Researcher: The target is bacterial inosine-5'-monophosphate dehydrogenase: MNHTVTAREMMVSNLVTLSPDMDALDAIDVLLKHKISGAPVVDSNGRFLGIFSEKSCMQFIVGVTYEQLPSTSVMSFVLKDPPTITEETDMLSIAQKFLDGACRRLPVLDEAGRLVGQISRRDLMRVLQHQMRSKDSVKTGGGPYFSALNASQDRPV

The starting antibody Fv, numbered sequentially along each chain, is: VH: QVQLVQSGAEVKKPGSSVKVSCKASGYTSRSLALNWVRQAPGQGLEYLGIIYLYLGIANYNEKFKGRVTITADKSTSTAYMELSSLRSEDTAVYYCARLDSGGGEGGYAEDVWGQGTMVTVSS VL: DVVMTQSPLSLPVTLGQPASISCRSSQSLVPRYDELFLYWFQQRPGQSPRRLIYQVSNRDSGVPDRFSGSGSGTDFTLKISRVEAEDVGVYYCMQANHSPPTFGQGTKLEIK

Co-folded model of the target and the binder:
């Protein structure tokens, strides 16, 4: 099985998600309860609508405390065009997306735009660490096959 | 389904104060925001301020900040707008309104207006 | 304060014909939380206002699809593709990107 690790293999599928109809204070409570910095917002069909994050929480606080903000719905504070990936996106492309953006997470979408998983920087770090340790577990004489970043693309099994 | 029911019409003399109530009922969020807007007879709409009812935070149009006070009674889900030092130009219908936006699948995607409270200031 | 100027102020329209209402802000609306809080309201005679459009172009629930909103910067438009008798009333735009929120002066739509 000579392939690069993809989002399908790295992603977390059991996600904390938010509804577009959710009260913003309830959404904040969900982030705090689960100790997460953000969560995807999905509609009743599972379509990805954006990310409600710690930044979203700060914008809500500022709007409520200092401004005349007429709407307090979750969707008023959602980042609607965050970077996203597909299940087939490879590990190096995922790493580049984290390097290029200010995002803390990458939603994984199917062809219909439905949310199927998510990858954090920590998830990527775990996969990288595992690949580095797998390189060390290859036999004496250095499995000529492996490097940390090239496991499936340029090398035999 | 949020409903907003306001107190009845009032006739006031110049220099006095008026306090208009707005009771929210039905499904309500913890972040419910009630906007206060007025409309003088035959005129357009003018924004007064907002209260986040269950948070107890109010913010005002600076034009009215010295004369308007917006408060809430969380236990009855009722907001109050008090306007002091009344003048004849304060004669208007006073509305409370929920103007939430986003999310079309629940109660946040639709506006709700109170029926309006006519305040008449005359000598 | 941001001044919202509506045009026209009076709009007689033949039933079934399109109508267009312009709303221009005195300064470019700066997005607030990556959103433009530009609303359109309808007030039928003797009734409270009702929101038709939120965030420039989104129809509220139950608003017919003959109503549409568009615009950016300083220029915003409400369009009615085919005016019906029930559309009689006064239409207001409102911005909430700059404190305080401000309304246009209103456009009275009438059937010829």
């Amino acid at each position: 099985m000579n392939h690069t690790v993809t989002a399908r293999e790295m992603m977390v599928s059991n996600l904390v998600t938010l509804s577009p109809d959710m009260d913003a204070l309830d959404a904040i409570d969900v982030l705090l309860k689960h100790k997460i910095s953000g969560a995807p917002v999905v509609d009743s069909n599972g379509r990805f609508l954006g990310i409600f994050s710690e930044k979203s929480c700060m914008q809500f606080i500022v709007g409520v405390t200092y401004e005349q903000l007429p709407s307090t719905s979750v969707m008023s504070f959602v980042l609607k065009d965050p970077p996203t990936i597909t299940e087939e996106t490879d590990m190096l492309s995922i790493a580049q997306k984290f390097l290029d953006g200010a995002c803390r997470r990458l939603p994984v979408l199917d062809e219909a735009g439905r949310l199927v998983g998510q990858i954090s920087r920590r998830d990527l770090m775990r996969v990288l660490q595992h690949q580095m340790r797998s390189k060390d577990s290859v036999k004496t004489g250095g499995g000529p096959y492996f490097s940390a970043l090239n496991a499936s693309q340029d090398r035999p099994v | 389904q949020v409903q907003l029911v306001q107190s009845g019409a009032e006739v006031k003399k110049p220099g006095s104060s008026v306090k208009v109530s707005c009771k929210a009922s039905g499904y309500t969020s913890r972040s419910l925001a009630l906007n206060w807007v007025r409309q003088a007879p035959g005129q357009g709409l003018e924004y007064l301020g907002i209260i986040y009812l269950y948070l107890g935070i109010a913010n005002y149009n600076e034009k009215f900040k010295g004369r308007v006070t917006i408060t809430a009674d969380k236990s009855t889900s009722t907001a109050y707008m008090e306007l002091s030092s009344l003048r004849s130009e304060d004669t208007a219908v006073y509305y409370c309104a929920r103007l939430d936006s986003g999310g079309g699948e629940g109660g946040y995607a639709e506006d709700v207006w109170g029926q309006g409270t006519m305040v008449t200031v005359s000598s | 304060d941001v001044v919202m100027t509506q045009s026209p102020l009076s709009l007689p329209v033949t039933l079934g014909q399109p109508a267009s209402i312009s709303c221009r802000s005195s300064q470019s609306l700066v997005p607030r939380y990556d959103e433009l809080f530009l609303y359109w309201f309808q007030q039928r005679p003797g009734q409270s206002p009702r929101r038709l459009i939120y965030q420039v172009s989104n129809r509220d629930s139950g608003v017919p699809d003959r109503f549409s909103g568009s615009g950016s910067g300083t220029d915003f438009t409400l369009k009615i593709s085919r005016v019906e008798a029930e559309d009689v009333g006064v239409y207001y735009c409102m911005q909430a990107n700059h404190s305080p929120p401000t309304f246009g002066q209103g456009t009275k739509l009438e059937i010829k």

Modeller: Every structure and binding effect here is computed rather than measured.

Researcher: Is heavy A33L/Y52T/S101D likely to make the binder stickier?

Modeller: No, it is predicted to be far less sticky, with no reliable placement. Originally, heavy Y52 rests against target V64 and T72, and heavy S101 hydrogen-bonds to target S71 and S73. Disturbing either could be costly.

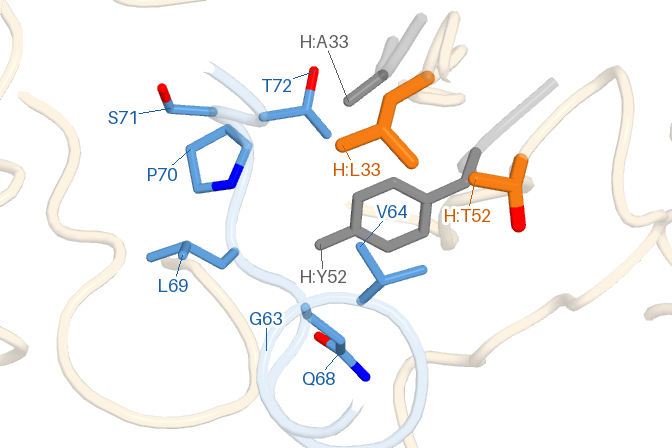
Heavy Y52T/A33L near target V64, L69 and T72, with old side chains gray, new ones orange and target residues blue. Throughout, dashed lines are the polar contacts of just the one model drawn; only those that persist from model to model count as bonds in the text.

Researcher: Your verdict on heavy A33M/G107R: tighter, looser or the same?

Modeller: Tighter, as modelled, and this becomes the working design. Heavy A33 only grazes the target, whereas the longer methionine lies against its loop residues L69, S71 and T72, perhaps filling spare room. Heavy R107 just brushes target D21.

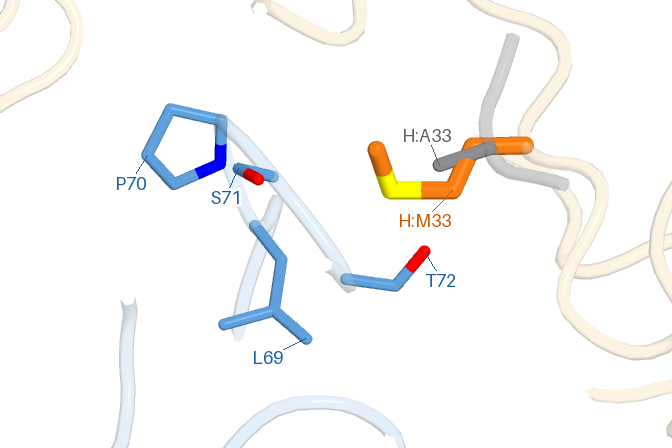
Heavy A33M beside target L69 through T72.

Researcher: Which way does heavy E105R/Y108T with light L36T shift affinity?

Modeller: Predicted affinity rises, so these changes stay. Heavy E105 sits near the similarly negative target D43; arginine plausibly relieves that repulsion, and it leans on target L49. The other two positions make no lasting contact before or after.

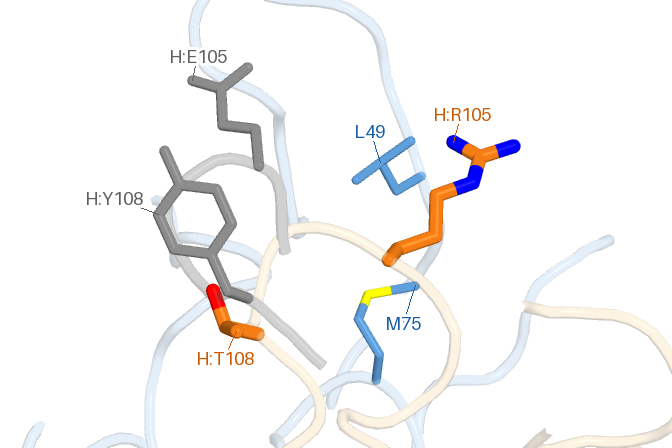
Heavy E105R/Y108T near target L49 and M75, with the old binder overlaid on the new pose.

Researcher: Does heavy G102N/G103L with light P101N make it stickier?

Modeller: No, less sticky by prediction, so it is dropped. Heavy N102 gains a hydrogen bond to the target M22 backbone, but heavy 103 loses its backbone bond to target S71. Light 101 trades packing against target Q68 for hydrogen bonds. The glycines may allow a loop shape that larger residues disfavor.

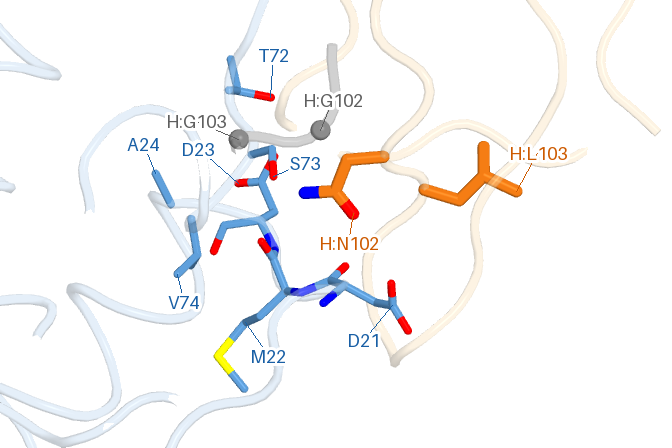
Heavy G102N/G103L near target M22 and S73, with the old binder overlaid on the new pose.

Researcher: Tighter, looser or the same for heavy S31T/N59H/L99M?

Modeller: Looser, in the prediction, and the working design stands. Heavy T31 adds contacts with target L25 and F60, heavy H59 keeps asparagine's contacts, and heavy 99 still skims target P70. These don't explain the decline, though packing against target V64, Q68 and L69 is lost elsewhere.

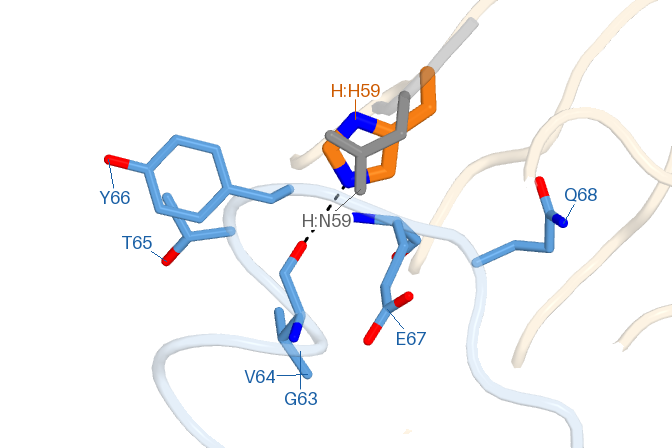
Heavy N59H beside target G63 through Q68.

Researcher: Where does affinity go with heavy D100K/R105L and light P100S?

Modeller: Sharply downward, as computed, so they are discarded. Heavy 100 exchanges its hydrogen bond to target S71 for a salt bridge with target D26. The binder shifts and heavy R30 loses its own bridge to that aspartate, suggesting competition. Heavy 105 also leaves target L49.

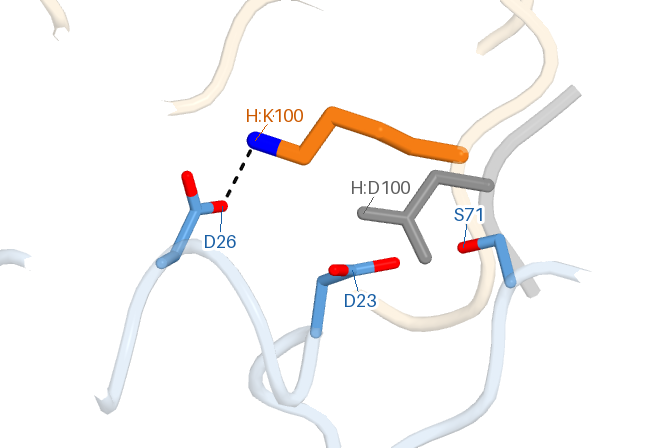
Heavy D100K with target D23, D26 and S71, with the old binder overlaid on the new pose.

Researcher: Is heavy S101N with light F37W likely to be stickier?

Modeller: No, it is expected to be much less sticky and is not kept. Heavy S101 hydrogen-bonds to the target P70 backbone through both its backbone and its hydroxyl; asparagine merely grazes target S71. Light W37 adds contact with target L69, though its bulk might also disturb the loop.

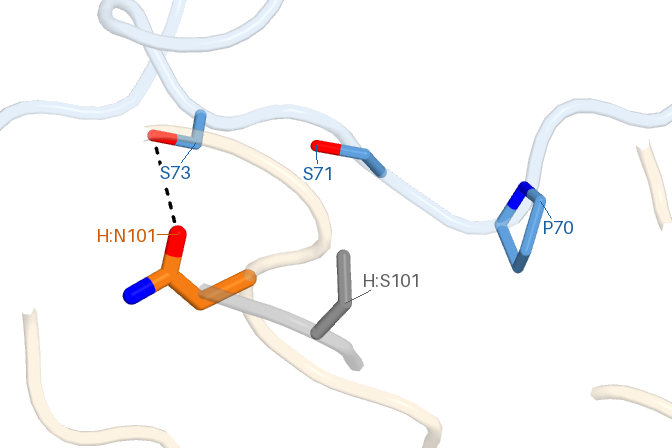
Heavy S101N near target P70, S71 and S73.

Researcher: What is the verdict on heavy N59R/S101Y with light Y39L?

Modeller: About the same predicted binding, so the working design stays. Heavy R59 bonds to the backbone of target Y66 instead of V64 and E67. Heavy Y101 keeps the backbone bond to target P70 and reaches target Q68, while light 39 loses a faint contact. Gains and losses may cancel.

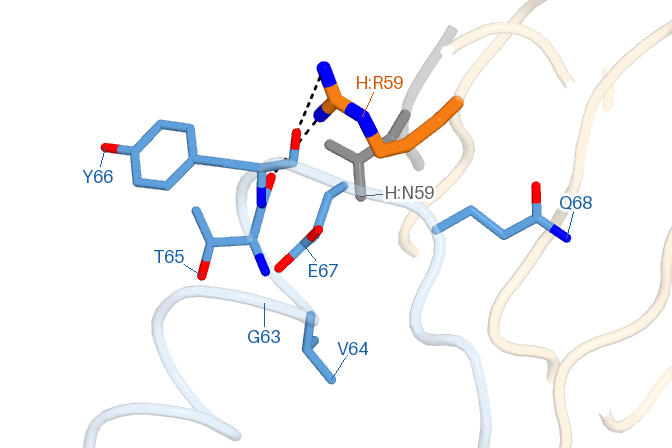
Heavy N59R beside target V64, Y66 and E67.

Researcher: In which direction does heavy R30Y/I57H/R107T move affinity?

Modeller: Steeply down in the prediction, with no dependable pose, so it is set aside. In the working design, heavy R30 forms salt bridges with target D26 and D29, heavy R107 pairs with target D23, and heavy I57 touches target V64. Removing both positive charges from this acidic patch probably hurts, though no change is isolated.

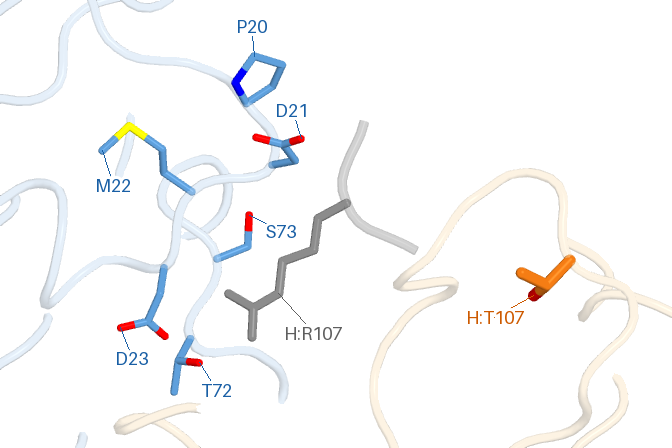
Heavy R107T near target D21, D23 and T72, with the variant overlaid on the earlier design's pose.

Researcher: Would heavy M33A/R107G with light D34G be stickier?

Modeller: No, it is modelled as less sticky and is dropped. Alanine loses heavy M33's packing against target S71, and glycine loses heavy R107's bonds to target D23 and T72. Light G34 gains a backbone bond to target V78, apparently too little to compensate.

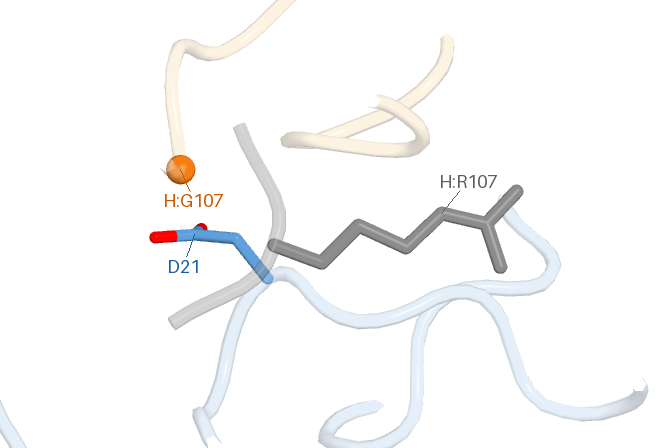
Heavy R107G near target D21, with the old binder overlaid on the new pose.

Researcher: Tighter, looser or the same for heavy L99M/G106Y with light F37Y?

Modeller: Predicted tighter, making this the working design. Heavy G106 hardly reaches the target, while tyrosine settles against its P20 and L49, nonpolar partners suited to a ring. Heavy R105 gives up target L49, and heavy 99 and light 37 meet target P70 much as before. The new ring is a plausible cause, but it is not tested alone.

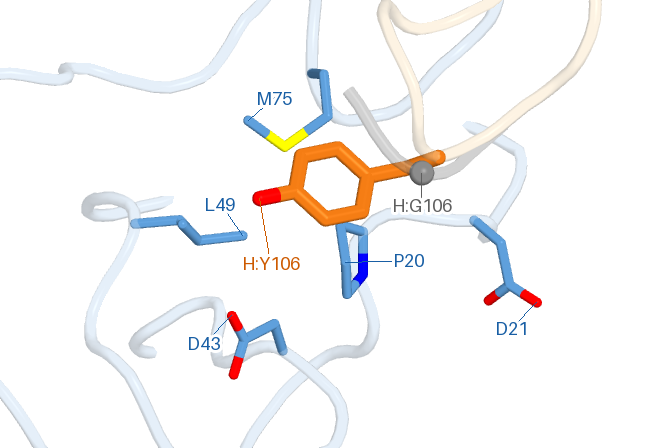
Heavy G106Y near target P20, D21 and L49.

Researcher: How does affinity shift with heavy G102L/G103F and light Y33D?

Modeller: It is expected to fall, so none is carried forward. Light Y33 spreads across target L69, P70, S76 and F77; aspartate keeps only S76 of these and bonds to target K80 through its backbone. Heavy L102 and F103 reach target S73 and M75, but heavy G102's backbone bond to target S71 disappears.

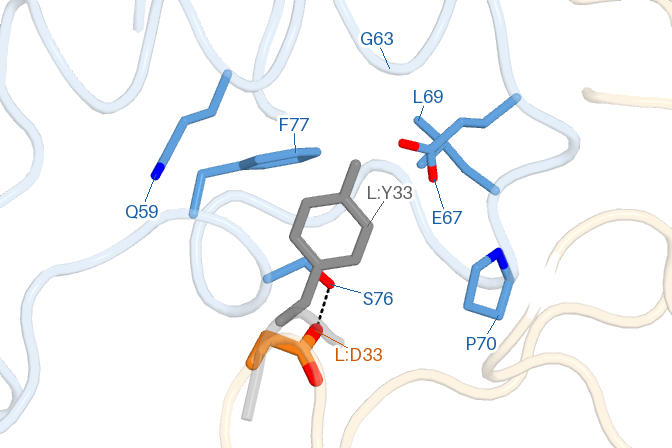
Light Y33D near target E67, L69, S76 and F77.

Researcher: Is the binder stickier with heavy S29D/I57W and light Y37L?

Modeller: No, far less sticky as modelled, and the working design holds. The pose moves, and these positions lose their respective contacts with target D23, V64 and P70. Aspartate may be repelled by target D23, and tryptophan may be too large for isoleucine's place.

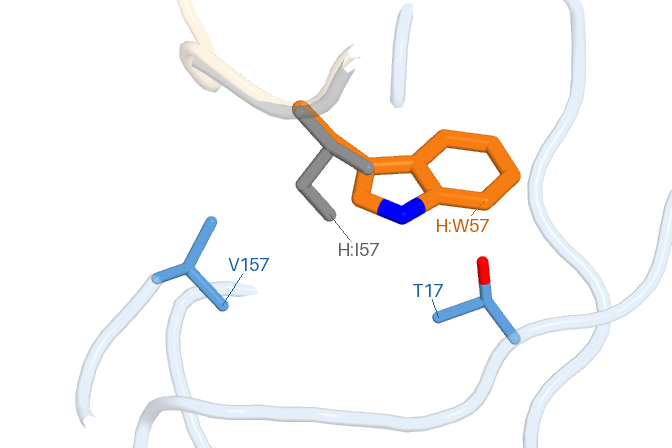
Heavy I57W with target T17 and V157, with the old binder overlaid on the new pose.

Researcher: Your verdict on heavy I50N/S101M?

Modeller: Much looser by prediction, so it is not adopted. Heavy N50 loses isoleucine's packing against target Q68, and heavy M101 loses the backbone bond to target P70. Size alone seems an unlikely explanation at heavy 101, since tyrosine keeps that bond in an earlier trial.

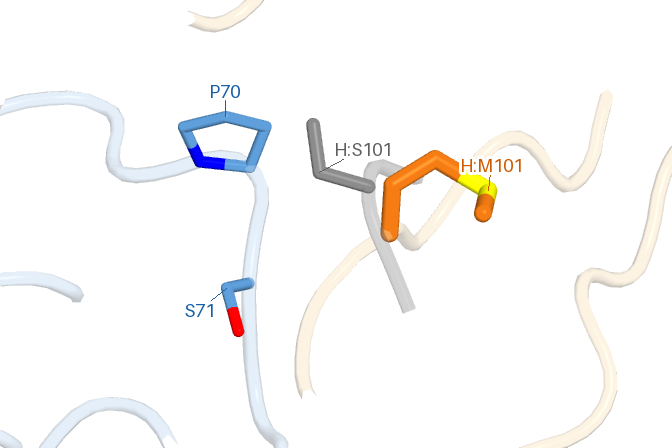
Heavy S101M beside target P70 and S71.

Researcher: Which design is best overall?

Modeller: The one carrying heavy A33M/L99M/E105R/G106Y/G107R/Y108T and light L36T/F37Y. Its predicted binding is far better than the starting design's, with moderate confidence in the interface: VH: QVQLVQSGAEVKKPGSSVKVSCKASGYTSRSLMLNWVRQAPGQGLEYLGIIYLYLGIANYNEKFKGRVTITADKSTSTAYMELSSLRSEDTAVYYCARMDSGGGRYRTAEDVWGQGTMVTVSS VL: DVVMTQSPLSLPVTLGQPASISCRSSQSLVPRYDETYLYWFQQRPGQSPRRLIYQVSNRDSGVPDRFSGSGSGTDFTLKISRVEAEDVGVYYCMQANHSPPTFGQGTKLEIK

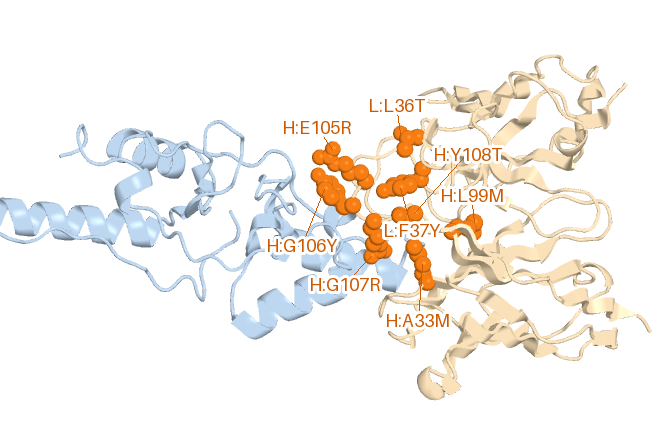
The final complex, target pale blue and binder pale orange, with side chains that differ from the start as orange spheres.

Researcher: What does this target want from a binder?

Modeller: The predictions favor a close grip on target V64 through S73. That means nonpolar or aromatic side chains at heavy M33, I50, Y52 and I57 and light Y33 and Y37, with hydrogen bonds from heavy N59 and the backbones of heavy S101 and G102. They also favor positive heavy R30 and R107 facing target D23, D26 and D29, small hydroxyl groups at heavy S29 and S31, and a ring at heavy 106 against target P20 and L49.

Because the changes come in groups, each preference is an inference. The predictions lean against placing acids near target D23 or D43, replacing the glycines at heavy 102 and 103, or sacrificing the backbone bond to target P70, even when new contacts appear elsewhere.